Binder variants against ribosomal protein eL19

The target is eL19, a protein of the large ribosomal subunit. Its site is mostly helical and has two parts: an acidic patch toward the N-terminus, and a C-terminal surface where arginines lie among aromatic and aliphatic side chains.

Target sequence: MTDLSAQKRLAADVLDVGKNRVWFNPERQGDIADAITREDVRELVDEGAIQAKDKKGNSRGRARERQKKRAYGHQKGAGSRKGKAGARQNSKEDWESRIRAQRTKLRELRDEGTLSSSQYRDLYDKAGGGEFDSVADLERYIDANHGDA

Starting design, a 92-residue minibinder: GGPVSPENQALIAALDQFAETLRQKLEAGEATPRGIRRLMRRFLKDNPELARQFGGDFEKLMRIGERISSAEVQFEMTKDQIDMAKDTLREQ

In silico complex, binder last:
């Protein structure tokens, strides 16, 4: 069931164009199918998954605009410096891994009875808010504060 | 505790069904972090008592989830929140 008609209507409204000008990236149809709000659609537009295409007829008159010399070619791409040698660190994945490890530790402490349900919830919330840099930091906090939020 | 009330049993069942829905999308390779957050919003709209009791927790989860790039991690966070809600309902 890949009925995207609701999303197309919403995107047309968000972009202020007719539905026939709305383009959906075929590789992002799952994300588009999940879009419910105007905000969801705006995010997809910002990411390039949804675009307003120019669908003007392709009939080209023999216009003489080719003769109007654009005196300036700003064609020099400012090539971005791509990370060399794969040294582009995985800081986002590193953050996710640290948070995941903290949650795993909290589940272990809850399951073994070291934390009450209330303590687990409070510490889980703090960890999700970024209060701890590592499992070791989390453990130090627990030792000092006994899991208080 | 005492036995779980019929109302709370129904809420727990809804949470379980929601978790199963998310797990199936993940297993099918159809889950994205944004998609999971969208389903979470829909779930809260469809379950106003859960939204009243736990909506703040799920809203915070969705804000943190904006930084999550893995559907597996987003699902794990969501499952954790579901489990905490179920524990709260059992303690009532």
């Amino acid at each position: 069931m890949t009925d995207l008609s609701a999303q197309k209507r919403l995107a047309a409204d968000v972009l202020d164009v007719g539905k026939n000008r709305v383009w959906f990236n075929p590789e992002r149809q799952g994300d588009i199918a999940d879009a419910i709000t105007r905000e969801d659609v705006r995010e997809l537009v910002d990411e390039g998954a949804i675009q307003a295409k120019d669908k003007k007829g392709n009939s080209r008159g023999r216009a003489r605009e080719r003769q109007k010399k654009r005196a300036y070619g700003h064609q020099k791409g400012a090539g971005s410096r791509k990370g060399k040698a794969g040294a582009r660190q995985n800081s986002k994945e590193d953050w996710e891994s640290r948070i995941r490890a903290q949650r795993t530790k909290l589940r272990e402490l809850r399951d073994e009875g070291t934390l009450s349900s209330s303590q687990y919830r409070d510490l889980y919330d703090k960890a999700g808010g970024g209060e701890f840099d590592s499992v070791a930091d989390l453990e130090r906090y627990i030792d000092a504060n006994h899991g208080d939020a | 505790g005492g036995p779980v009330s019929p109302e709370n049993q129904a809420l727990i069942a809804a949470l379980d069904q929601f978790a199963e829905t998310l797990r199936q999308k993940l297993e099918a390779g159809e889950a994205t972090p944004r998609g999971i957050r969208r389903l979470m919003r829909r779930f809260l709209k469809d379950n106003p008592e859960l939204a009243r009791q736990f909506g703040g927790d799920f809203e915070k989860l969705m804000r943190i989830g904006e930084r999550i790039s893995s559907a597996e991690v987003q699902f794990e966070m969501t499952k954790d929140q579901i489990d905490m809600a179920k524990d709260t309902l059992r303690e009532q």

Binder helix 2 faces the acidic patch, roughly target Asp31 to Glu47, while helices 3 and 4 and their connecting loop cover target Trp95 to Gly128. All structures and effects on binding here are computed, not measured. Each trial edits the binder and is compared with the parent, the best design so far.

1. Arg38→Thr, Lys60→Gly and Ile64→Thr give a poorer predicted binder. In the parent, Arg38 rests against target Asp34 and Ala35, Lys60 grazes target Asp125, and Ile64 covers target Gly128. The variant cannot be placed reliably; lost packing or a helix loosened by glycine could be responsible.

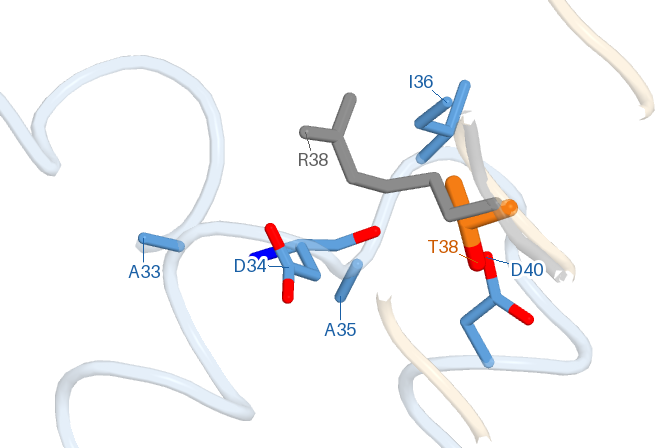
Binder Arg38→Thr near target Asp34 and Ala35, overlaid on the parent's pose, with the old side chain gray, the new one orange and target residues blue. Here and below, any dashes link polar atoms that lie close in one sampled model; the description keeps to bonds found in a majority of the models.

2. Glu72→Ser is predicted to destabilize the complex. Glu72 only brushes target Arg100, and the variant's position is uncertain, so contacts explain little. Longer-range attraction between the acid and the arginine may matter.

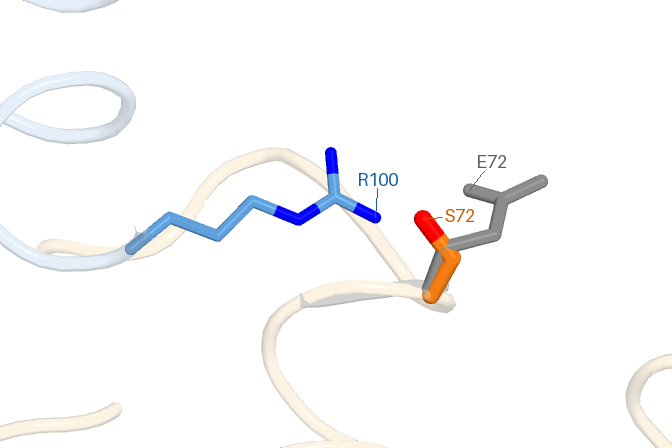
Binder Glu72→Ser beside target Arg100, overlaid on the parent's pose.

3. With Arg41→Asn, Lys60→Ser and Glu76→Asn, predicted binding is much weaker. Besides Lys60's marginal contact, the edits remove a salt bridge from each part of the site: Arg41 to target Asp40, and Glu76 to target Arg100. Neutral amides probably cannot replace these charges, although no dependable structure shows which loss dominates.

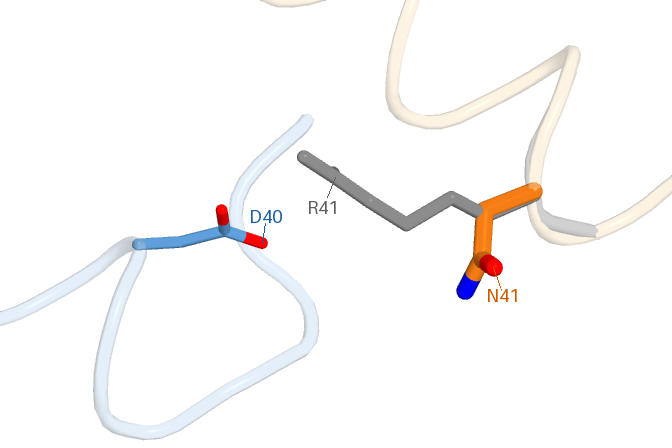
Binder Arg41→Asn beside target Asp40, overlaid on the parent's pose.

4. Arg34→Gly, Lys60→Arg and Met77→Leu make a far poorer predicted binder. The parent's Arg34 pairs with target Glu43 and Glu47, and Met77 lies against target Arg103; position 60 keeps its charge. With simultaneous edits and no settled binding mode, the cause remains open.

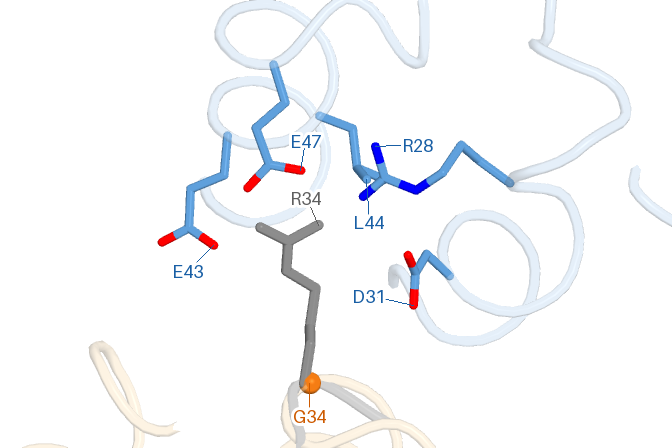
Binder Arg34→Gly near target Glu43, Leu44 and Glu47, overlaid on the parent's pose.

5. After Thr32→Met, Arg38→Ile and Ser70→Asn, the modelled interaction gets much weaker. Methionine lacks the hydroxyl of Thr32, which hydrogen-bonds to target Asp31, and isoleucine offers no positive charge near target Asp34. Ser70 only skims target Glu96. The variant's placement is unreliable, but a poorer match to the acidic patch is plausible.

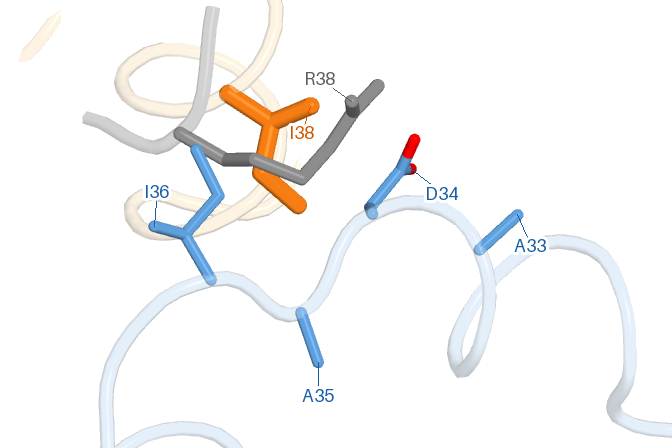
Binder Arg38→Ile near target Ala33, Asp34, Ala35 and Ile36.

6. Glu76→Lys is predicted to destabilize the complex severely. The acid that paired with target Arg100 becomes a positive charge. No convincing pose emerges, but the likely reason is that attraction has turned into repulsion.

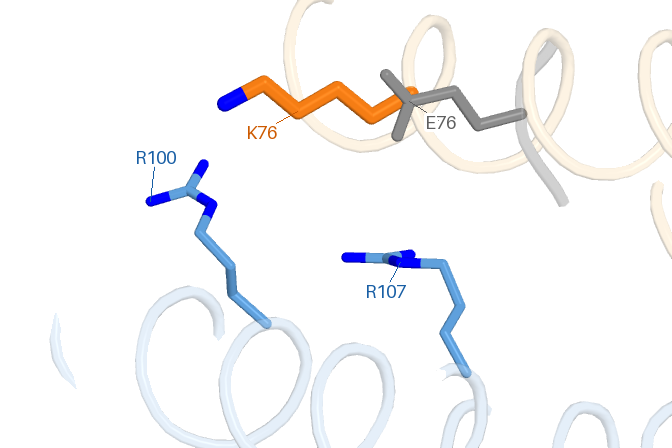
Binder Glu76→Lys with target Arg100 and Arg107.

7. Arg67→Lys yields a poorer predicted binder. Arg67 lies against target Trp95. Since the charge is unchanged, the flat guanidinium group may suit the indole ring better than an amine does, though the variant's geometry is uncertain.

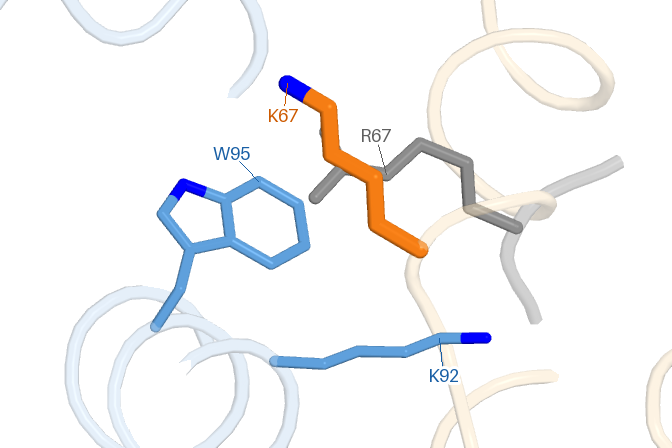
Binder Arg67→Lys with target Lys92 and Trp95.

8. With Arg41→Asn alone, predicted binding is weaker. There is no trustworthy pose, but asparagine cannot keep the salt bridge to target Asp40. The drop is smaller than in trial 3, suggesting that the other edits there added to the cost.

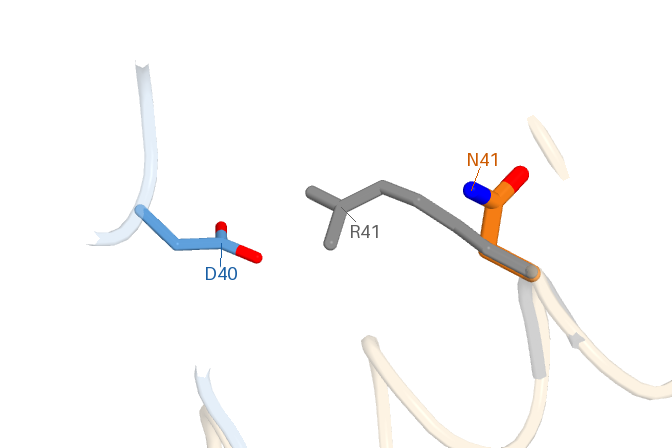
Binder Arg41→Asn and target Asp40, superposed on the parent's pose.

9. Arg34→Met, Arg67→Tyr and Glu76→Asp make the modelled interaction much weaker. Methionine cannot pair with target Glu43 and Glu47, tyrosine changes the partner of target Trp95, and the shorter aspartate may not reach target Arg100. The poorly defined complex does not distinguish these possibilities.

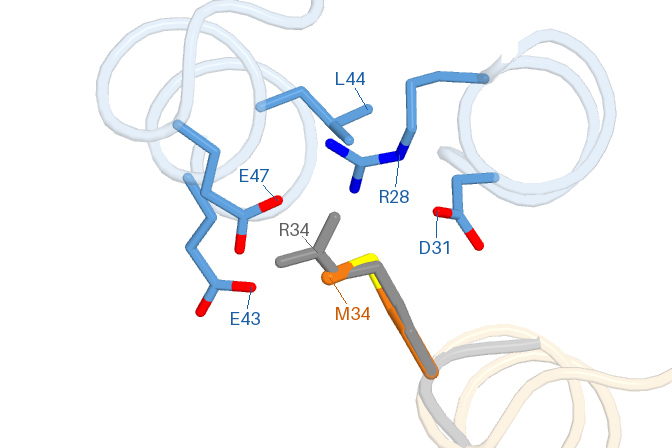
Binder Arg34→Met near target Glu43, Leu44 and Glu47, superposed on the parent's pose.

10. Lys45→His gives a far better predicted binder. Lys45 has no persistent contact, whereas histidine settles against target Ile36, its ring probably a better fit for this nonpolar side chain. Binder Arg42 also gains a hydrogen bond to the backbone of target Ala33 and contact with target Asp34. Helix 2 seems better seated, although binder Arg38 now approaches the like-charged target Arg28. This variant becomes the parent.

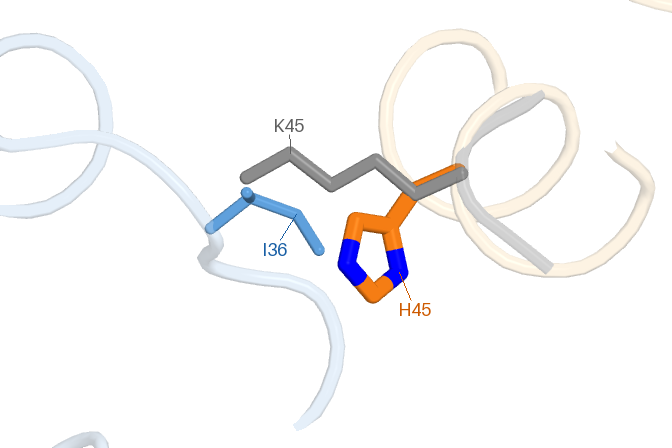
Binder Lys45→His beside target Ile36, with the old binder superposed on the new pose.

11. Leu61→Glu is predicted to stabilize the complex. A leucine with no regular target partner becomes an acid that forms a salt bridge with target Arg103, the likely source of the gain. Binder Met77 adds contact with target Ile99 and binder Arg41 with target Asp40, while binder Arg42 loses a hydrogen bond to the backbone of target Ala35. The edit is carried forward.

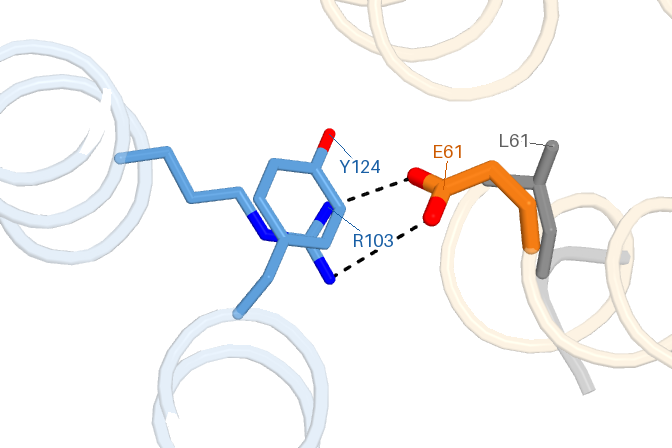
Binder Leu61→Glu with target Arg103 and Tyr124.

12. With Arg42→Glu, Glu72→Lys and Glu76→Asn, predicted binding is much weaker. In this parent, Arg42 engages target Ala33, Asp34 and Ile36, and both glutamates pair with target Arg100. The variant has no reliable pose; placing like charges together in both parts of the site probably contributes.

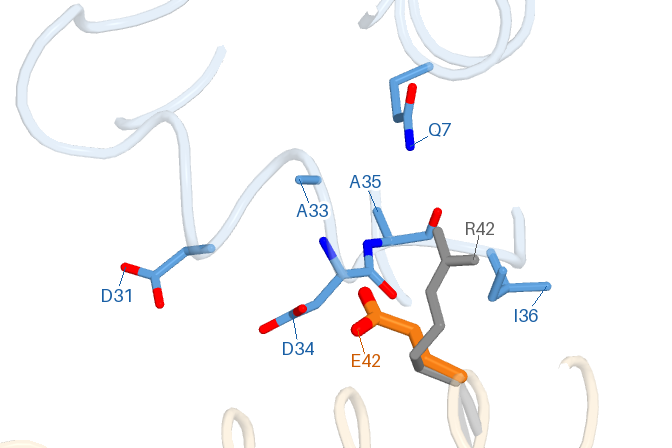
Binder Arg42→Glu near target Ala33, Asp34 and Ile36, overlaid on the parent's pose.

13. Arg34→Gly leaves predicted binding about the same. Arg34 now bridges to target Asp46 and Glu47 and hydrogen-bonds to the backbone of target Glu43, while glycine hardly reaches the surface. These contacts evidently bring little net benefit here, for reasons the structure does not reveal. The parent stays.

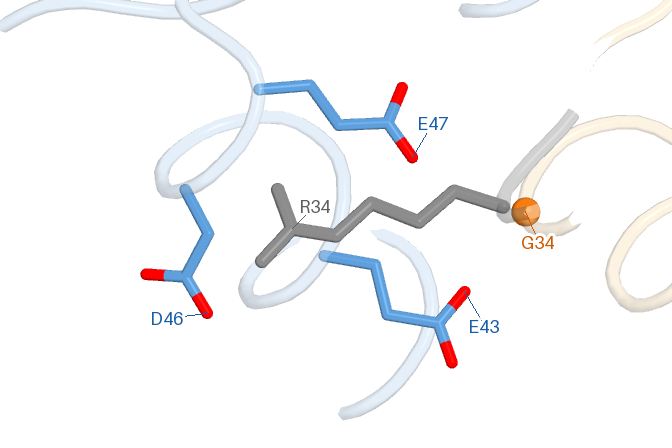
Binder Arg34→Gly with target Glu43, Asp46 and Glu47.

14. With Gly35→Arg, Glu66→Lys and Met77→Phe, the modelled interaction gets stronger. Arg35 makes a new salt bridge to target Asp31, as does binder Arg38. Lys66 turns a like-charge approach to target Glu39 into an ion pair. Phe77 keeps methionine's contacts with target Ile99 and Arg103 and adds target Arg100. Meanwhile, binder Ile68 leaves target Trp95, and binder Asp57 nears target Asp125. Any of the edits could account for the gain, and all are carried forward.

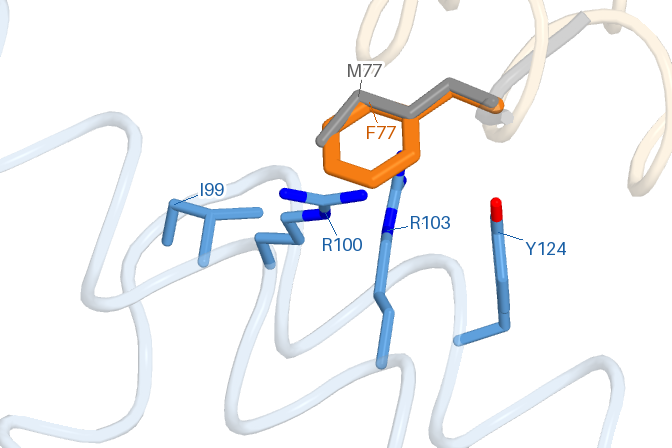
Binder Met77→Phe among target Ile99, Arg100, Arg103 and Tyr124.

15. Glu20→Ala, Arg34→Ala and Thr88→Ser leave the modelled interaction essentially unchanged. Position 20 has no lasting target contact, and position 88 only grazes target Arg121 with either side chain. Alanine gives up Arg34's salt bridges, perhaps offset by binder Arg37 pairing with target Glu43 and binder Ile68 returning to target Trp95. The edits are not kept.

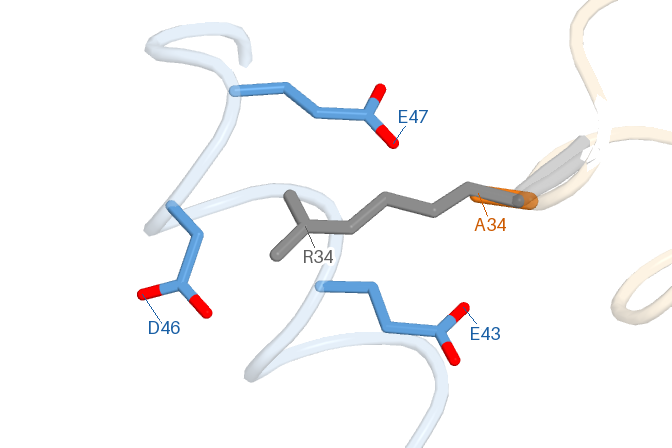
Binder Arg34→Ala with target Glu43, Asp46 and Glu47.

16. Arg38→Lys, Arg67→Met and Ile68→Asn give a poorer predicted binder. Arg38 bridges target Asp31, Glu43 and Glu47, whereas lysine pairs only with target Asp40. Binder Arg34 and Leu39 also lose their respective contacts with target Glu43 and Asp34. Met67 and Asn68 still touch target Trp95 and Glu96, so the visible losses lie along helix 2, but no edit is isolated.

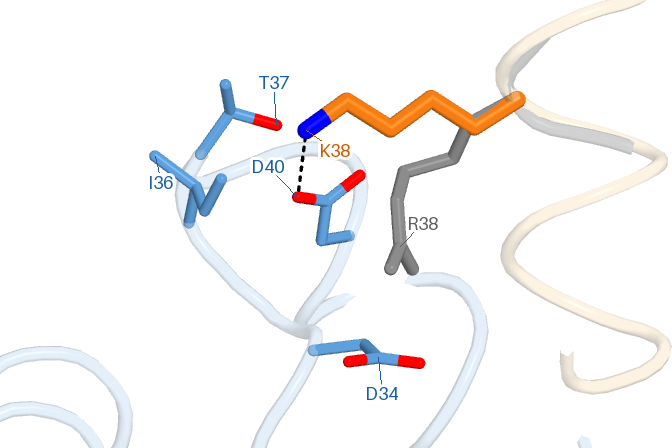
Binder Arg38→Lys near target Asp34 and Asp40, with the old binder superposed on the new pose.

17. Val73→Gln is predicted to destabilize the complex. Valine fits against target Glu96 and Arg100. Glutamine adds a hydrogen bond to that arginine but leaves the glutamate, and binder Ser70 loses its backbone hydrogen bond to the same residue. A compact side chain probably lets the neighbouring loop sit closer.

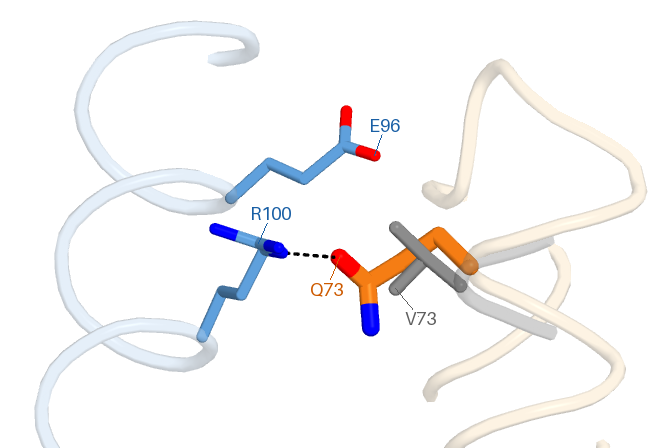
Binder Val73→Gln with target Glu96 and Arg100.

The best design is the variant from trial 14, a far better predicted binder than the start, with a confidently modelled interface. It carries Gly35→Arg, Lys45→His, Leu61→Glu, Glu66→Lys and Met77→Phe.

Final sequence: GGPVSPENQALIAALDQFAETLRQKLEAGEATPRRIRRLMRRFLHDNPELARQFGGDFEKEMRIGKRISSAEVQFEFTKDQIDMAKDTLREQ

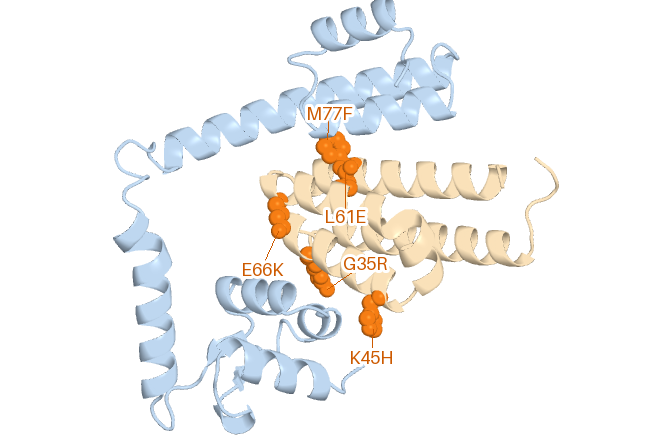
The final complex, with the target pale blue, the binder pale orange and side chains that differ from the start as orange spheres.

The predictions favor a binder that meets each part of the site with the opposite charge. At the acidic patch, that means binder arginines at 35, 38, 41 and 42 and lysine at 66, with histidine at 45 against target Ile36. Binder Arg34 is dispensable in the later parents despite its salt bridges. On the basic surface, binder Glu61 pairs with target Arg103 and binder Glu76 with target Arg100 and Arg107, and glutamate is preferred to serine at 72.

For packing, the predictions favor binder Arg67 against target Trp95 and a compact valine at 73. Phenylalanine fits at 77, though, like Arg35 and Lys66, it is supported only in combination. Binder Asp80 and Met84 engage target Tyr124, and binder Ser69 holds target Glu96, but these positions are untested. The changes to avoid, as modelled, are a positive charge at 76, a short neutral residue at 41, lysine at 67, a longer polar side chain at 73 and, less certainly, any replacement of Arg38.